Minibinder design against a carboxypeptidase-like regulatory domain-containing protein from unclassified Sphingobacterium

Target sequence: MITPITKTVGKGLLLFSLMSMSAPVALAQSQIKISGKVSSSTGEPLAGVTVQIKGVKNGTVTDGAGNYQILARDIDVLIFSLVGKEKAEVQVNKKDHINLVLQESSSLIDEVVVVGYGTQKKK

Starting binder sequence: SEDKKIELLKELFEEMLDNEDDPNFMKHFRIIQMMVSGSPKLKRELKEMFRKSGGKITQKMLKALKKHGLDKQVFFQFMTDLLQ

Backbone model:
């Protein structure tokens, strides 16, 4: 029996090692190229959005047209992040094309605005 | 002083982006990375520059990195550290 390839993918995988070990290897071969476009709520393409596989320090970024490509498995979760935008998590779920709209991050904007007002108001 | 470091960060970052043909681009980029990794205040200032630009700085940076033959992994790691 092969030890899990990732060794410590997560706590839940210990349970799966008793039931089906062969499936993880087959699913790893089913990595798919996922592509798509990330846009703002106004429809503008967002460049430089980080697209990260949850739990892995690897990923990509959107280009100047808001397009990205990343290799991931159908069980992976993609995290889309950009400064000033609401972080989004999307399960791959066998989709090879994922388009996304990032919303403005009001909570982070409020914190930054308060700091900015503090310095500006003293002038 | 911290205010001097903030001014230096802004000047260096703006020069790096305005002079995308600069052969010292990577040197400046590495200095910026070191400055912000060592100072939460400088990191916040850089995040504010990105936010205020509404995406313009991001586009300029991707363009400049591409011109210097740097892959998207470099920008990905930079932005993920900044977003923390």
């Amino acid at each position: 029996m092969i030890t899990p390839i990732t060794k410590t993918v997560g706590k839940g995988l210990l349970l799966f090692s008793l039931m089906s070990m062969s499936a993880p290897v087959a699913l790893a071969q089913s990595q798919i190229k996922i592509s798509g476009k990330v846009s703002s709520s106004t429809g503008e393409p967002l460049a430089g959005v980080t697209v990260q596989i949850k739990g892995v320090k690897n990923g990509t970024v959107t280009d100047g047209a808001g397009n990205y490509q990343i290799l991931a498995r159908d069980i992976d979760v993609l995290i889309f992040s950009l400064v000033g935008k609401e972080k989004a998590e999307v399960q791959v779920n066998k989709k090879d094309h994922i388009n996304l709209v990032l919303q403005e991050s009001s909570s982070l904007i409020d914190e930054v605005v308060v700091v900015g007002y503090g310095t500006q108001k003293k002038k | 002083s911290e205010d001097k470091k903030i001014e230096l960060l802004k000047e260096l970052f703006e020069e790096m982006l305005d002079n995308e043909d600069d052969p010292n681009f990577m040197k400046h980029f590495r200095i910026i990375q070191m400055m912000v990794s060592g100072s939460p205040k400088l990191k916040r200032e850089l995040k504010e520059m990105f936010r205020k630009s509404g995406g313009k700085i991001t586009q300029k940076m991707l363009k400049a990195l591409k011109k210097h033959g740097l892959d998207k992994q470099v920008f990905f790691q930079f932005m993920t550290d900044l977003l923390q």

All structures here are predicted, and every binding outcome is computed from their interfaces rather than measured.

Round 1. The binder takes two edits, L to M at position 62 in helix 4 and F to Y at position 76 in helix 5. The starting design has no reliable placement on the target, so neither old residue has contacts to report. The variant ranks worse, and the start remains the baseline. Its placement is also uncertain, and the effects of the two edits cannot be separated.

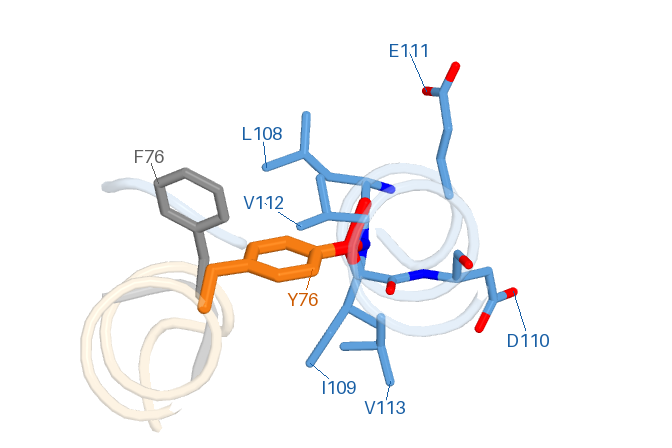
F to Y at position 76, with the old binder laid onto the new pose, the old side chain gray, the new one orange, and target L108 through V113 blue. The close-ups each come from a single predicted structure, whose polar contacts are dashed; the description keeps to bonds found in a majority of the models.

Round 2. In binder helix 1, the edit is D to N at position 18, where the aspartate has no assignable contacts. The ranking is essentially unchanged, and the edit is dropped. Removing this negative charge leaves the binding mode unresolved.

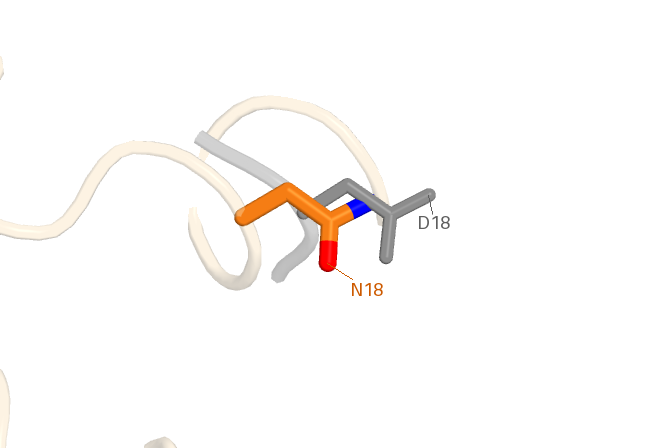
D to N at position 18, with no target residue near enough to draw.

Round 3. Helix 5 receives T to I at position 80. The threonine's partners, if any, are unknown. Predicted affinity rises, and this design becomes the baseline. The binder now has a credible pose, with I80 resting against target T50 and Q52, both strand residues. Isoleucine keeps threonine's branched shape but trades the hydroxyl for more hydrocarbon, which probably covers the nonpolar parts of those side chains better.

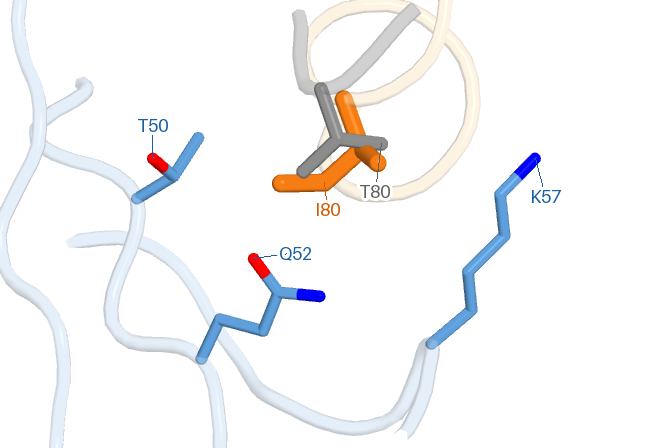
T to I at position 80, with target T50, Q52 and K57.

Round 4. The edit is F to M at position 76. In the baseline, this helix 5 phenylalanine lies across target T50, Q52, N58, G59, T60 and V61. The variant scores far below the baseline and is discarded. It can no longer be placed with confidence, suggesting that a flexible methionine cannot replace a broad, flat ring on this strand surface.

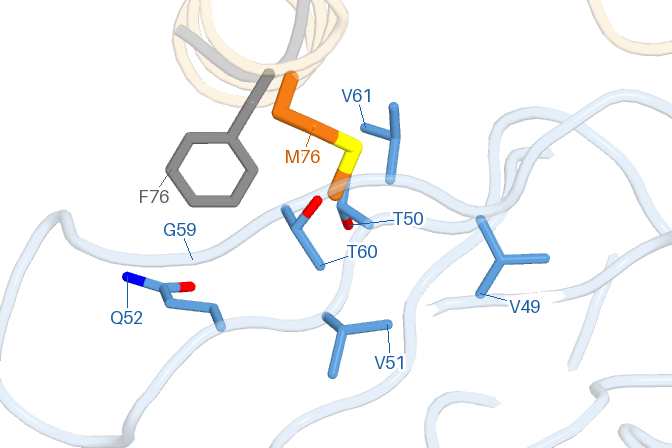
F to M at position 76, laid onto the earlier design's pose, with target residues including T50, Q52, G59 and V61.

Round 5. F to Y at position 76 is now tried alone, adding a hydroxyl to the ring that covers target T50, Q52 and N58 through V61. The result is a poorer predicted binder, so F76 stays. There is no dependable pose from which to read new contacts. The ring itself is retained, so the cost may lie in fitting or burying the polar hydroxyl.

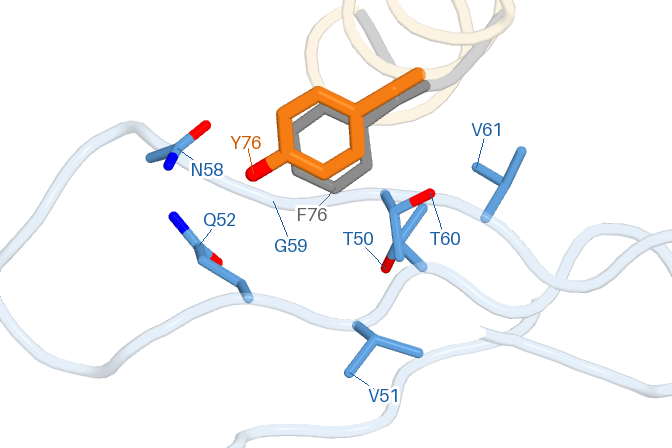
F to Y at position 76, with target T50 through Q52 and N58 through V61.

Round 6. Near the start of binder helix 1, the edit is E to Y at position 2. The glutamate makes no consistent contact with the target. The variant scores about level with the baseline and is not kept. Y2 finds no stable partner either, as would be expected away from the interface. Elsewhere, binder Q73 loses its hydrogen bond to the backbone of target G59, at no evident cost.

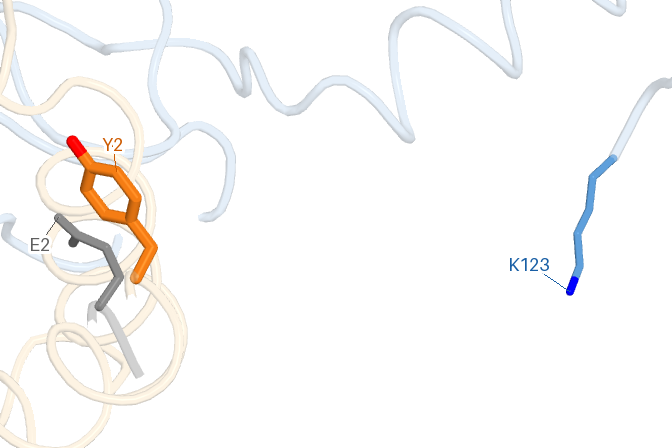
E to Y at position 2, with target K123.

Round 7. Helix 5 takes F to W at position 76 and M to Y at position 79. Binder F76 covers the target patch around T50 and G59, while M79 also leans on T50. Predicted affinity falls sharply, and neither edit is retained. The pose becomes unreliable. Two larger side chains on neighbouring helical turns may crowd the same surface, though neither is tested alone.

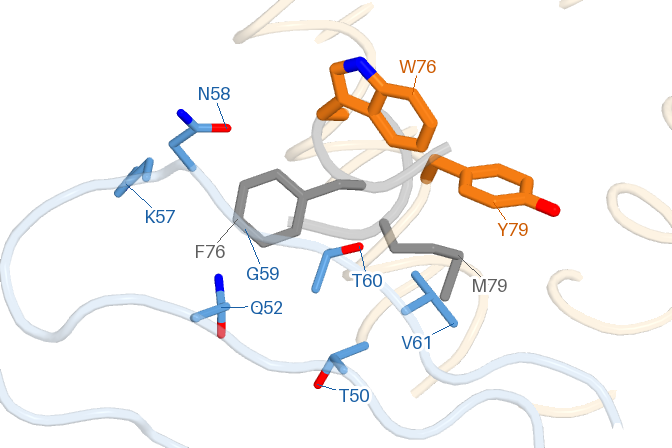
F to W at position 76 and M to Y at position 79, with target T50, Q52 and K57 through V61.

Round 8. The edit is F to H at position 75, a helix 5 residue that sits against target V61. This design ranks worse, leaving the baseline in place. Its position on the target is uncertain. Histidine is smaller and more polar than phenylalanine, and is plausibly a poorer partner for the methyl groups of valine.

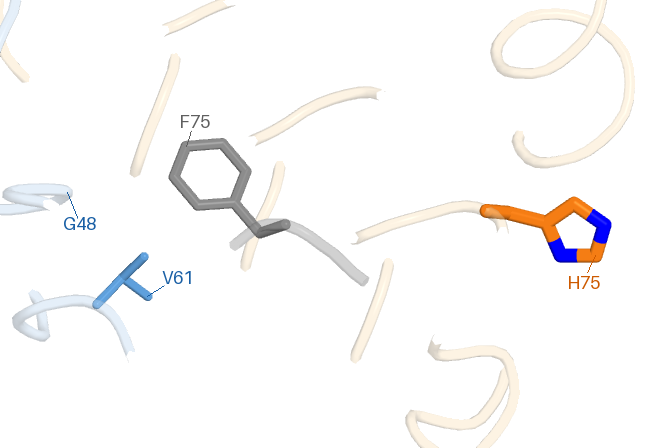
F to H at position 75, laid onto the earlier design's pose, with target G48 and V61.

Round 9. Q to N at position 77 shortens a helix 5 side chain that hydrogen bonds to the backbone of target K57. The variant scores above the baseline and replaces it, carrying both N77 and I80 forward. N77 only grazes K57, and two other contacts disappear: binder K47 with target V83, and binder M79 with target T50. These changes do not explain the gain, but the old hydrogen bond appears dispensable.

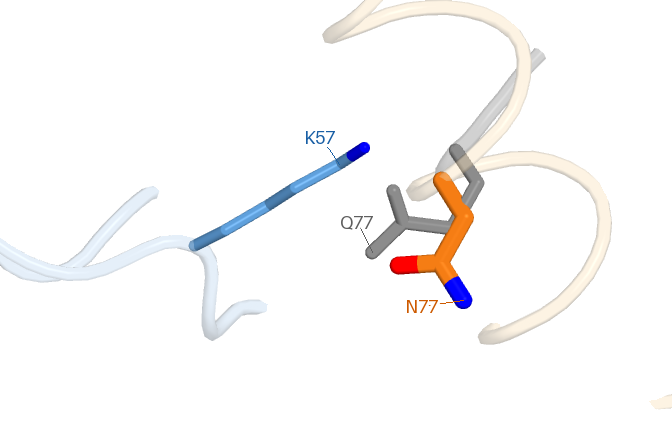
Q to N at position 77, with target K57.

Round 10. The edits are F to E at position 76 and I to V at position 80. Binder F76 now spans target T50, Q52 and K57 through V61, while I80 meets T50, Q52 and K57. The pair gives a much poorer predicted binder and is dropped. No trustworthy pose emerges. Burying a carboxylate in place of the ring is likely costly, and valine offers less reach than isoleucine, but the share of each is unknown.

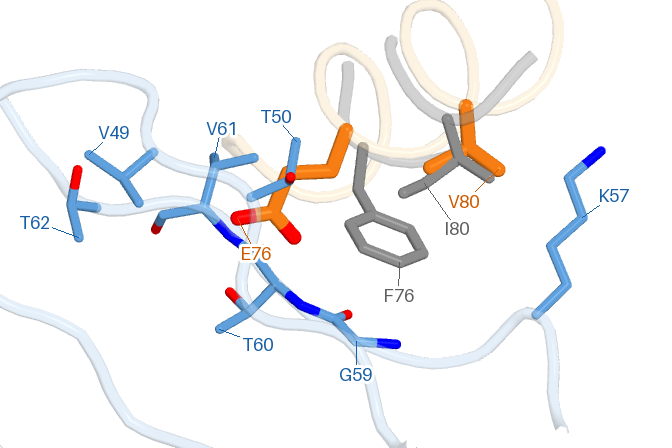
F to E at position 76 and I to V at position 80, laid onto the earlier design's pose, with target V49, T50, K57 and G59 through T62.

Round 11. T to S at position 58 accompanies F to Q at position 76. Binder T58, in helix 4, touches target A47 and G48, and F76 occupies its patch around T50 and G59. The design ranks far worse, and the baseline holds. New contacts cannot be assigned. Loss of the ring would fit the other results at position 76, although removing threonine's methyl group may also matter.

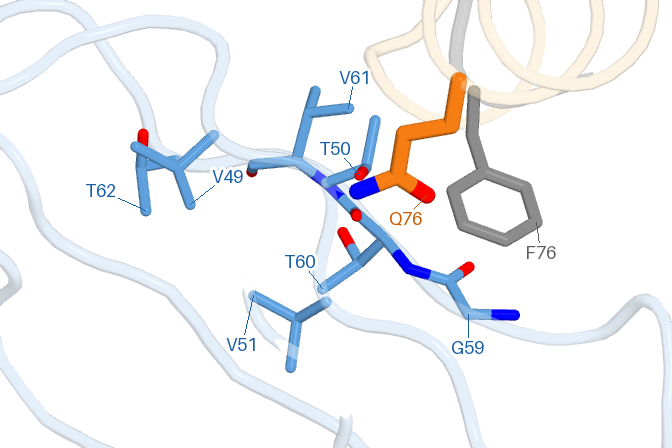
F to Q at position 76, laid onto the earlier design's pose, with target V49 through V51 and G59 through T62.

Round 12. In binder helix 3, the edit is F to L at position 50, where the ring just brushes target V83. Predicted affinity holds about steady, and the baseline keeps F50. L50 has no persistent target contact, while binder M79 regains its contact with target T50. A smaller hydrophobic residue seems adequate here, perhaps because the ring adds so little to the interface.

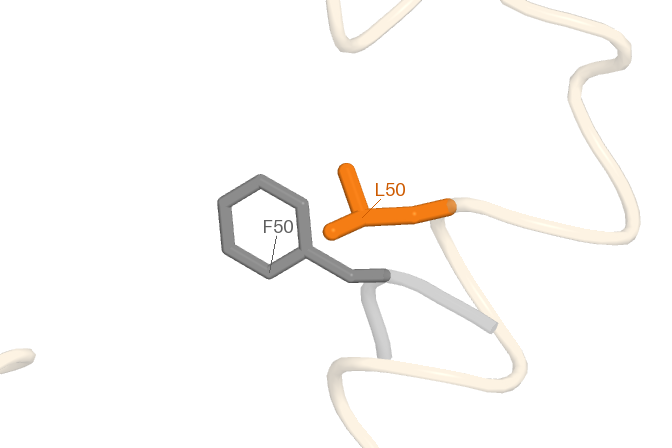
F to L at position 50, with no target residue close enough to show.

Round 13. L to A at position 65 trims a helix 4 residue that has no regular contact with the target. The variant scores far below the baseline, so L65 is retained. The binder loses its defined placement, which direct contacts do not explain. The leucine may support the binder's own core, holding the helices in a suitable arrangement.

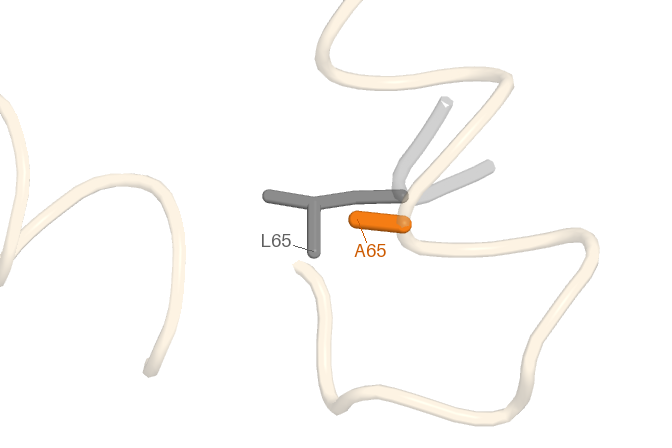
L to A at position 65, laid onto the earlier design's pose, with no target residue within drawing range.

Round 14. The edit is F to R at position 50, again replacing the helix 3 ring that lightly touches target V83. Predicted affinity falls steeply, and the edit is discarded. The model gives no secure pose. Since leucine is tolerated here, the likely problem is a long, charged side chain in a hydrophobic setting, either within the binder or beside V83.

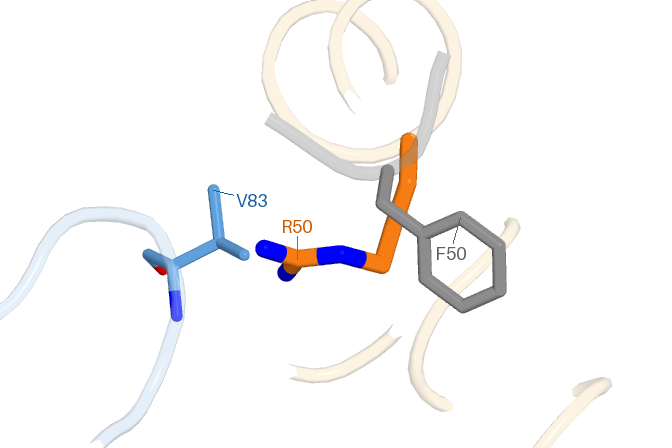
F to R at position 50, laid onto the earlier design's pose, with target V83.

Round 15. R to K at position 51 is paired with F to N at position 75. Binder R51, in helix 3, lies against target V83, and F75 against target V61. This is a far poorer predicted binder, and both edits are dropped. Its contacts are unresolved. A polar residue at position 75 echoes round 8, but lysine could also fit V83 less well than arginine does, so the cause is not isolated.

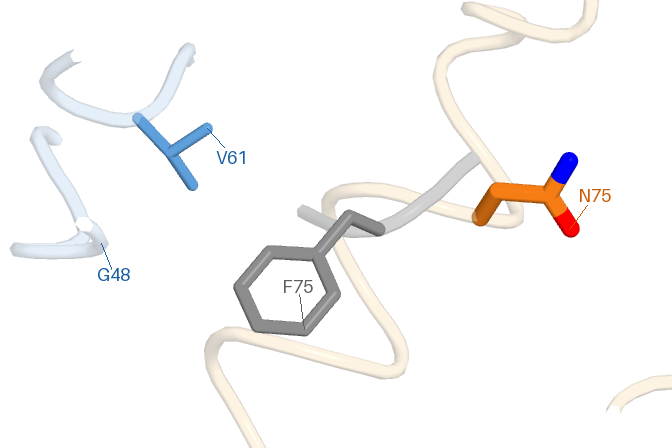
F to N at position 75, laid onto the earlier design's pose, with target G48 and V61.

Round 16. Helix 4 receives Q to Y at position 59, where glutamine makes only marginal contact with target A47. The variant ranks worse, and Q59 stays. The binder is no longer placed reliably. A bulky, rigid ring may fit poorly beside this target loop, although the light original contact offers little evidence.

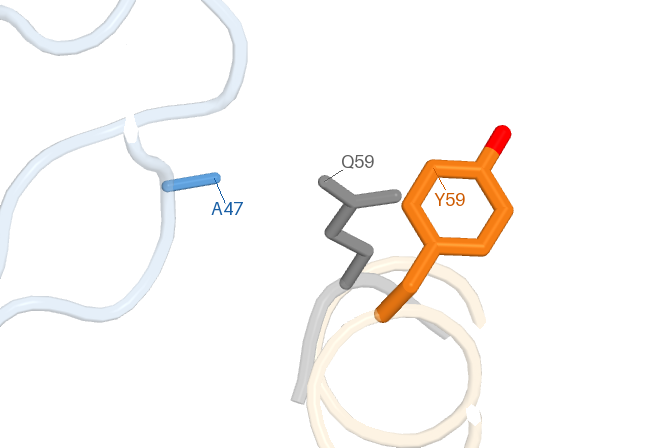
Q to Y at position 59, with target A47.

Round 17. The edits are F to L at position 50 and L to F at position 62. Binder F50 skims target V83, and L62 in helix 4 only just reaches target G48, V61 and T62. Predicted affinity rises greatly, and both edits enter the baseline. F62 settles against target A47, G48, V61 and D63, and L50 now sits against V83. The backbone of binder G54 gains a hydrogen bond to target K85, binder G55 forms a backbone-to-backbone hydrogen bond with target V83, and binder T58 meets target L82. Because the position 50 edit alone is neutral in round 12, F62 probably drives the gain by filling space that leucine leaves open, though it may need L50 to do so.

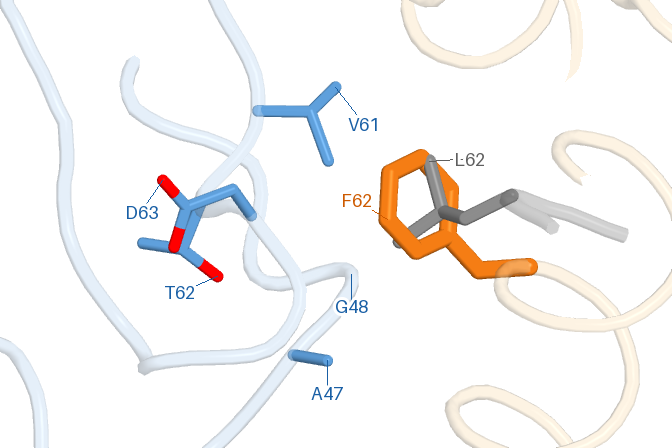
L to F at position 62, with target A47, G48, V61, T62 and D63.

The round 17 design is the best overall, ranking far better than the start and having a confidently predicted interface. It carries F to L at position 50, L to F at position 62, Q to N at position 77 and T to I at position 80.

Final binder sequence: SEDKKIELLKELFEEMLDNEDDPNFMKHFRIIQMMVSGSPKLKRELKEMLRKSGGKITQKMFKALKKHGLDKQVFFNFMIDLLQ

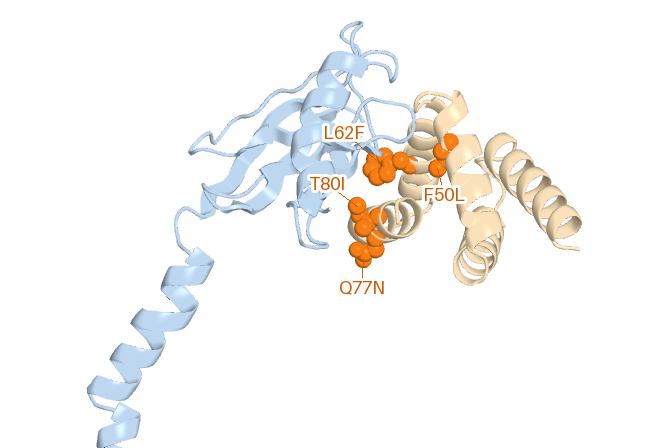
The whole final complex, with the target pale blue, the binder pale orange, and side chains that differ from the start as orange spheres.

The predictions favor a binder that lays hydrophobic side chains across the target's strands and adjoining loops. Three binder phenylalanines are central: F76 over target T50, Q52 and N58 through V61, F75 over G48 and V61, and F62 over A47, G48, V61 and D63. Flat rings probably suit this surface because its glycines allow a close approach to the backbone. At binder position 80, isoleucine is preferred to threonine and finishes against target Q52 and K57, with binder M79 nearby on T50. At position 77, asparagine ranks better than glutamine despite making less contact.

A second modelled patch centres on target V83, which is met by binder L50, R51 and L83, while the binder's G54 and G55 loop hydrogen bonds to target K85 and V83. Position 50 favors a hydrophobic residue. Binder Q59 and Q73 add hydrogen bonds to the backbones of target A47 and G59, respectively, although the Q73 bond appears expendable.

The predictions argue against replacing F76, even with tyrosine, and against polar residues at position 75, arginine at position 50 or tyrosine at position 59. They also favor keeping L65, since a residue with no steady target contact can still matter greatly to predicted binding.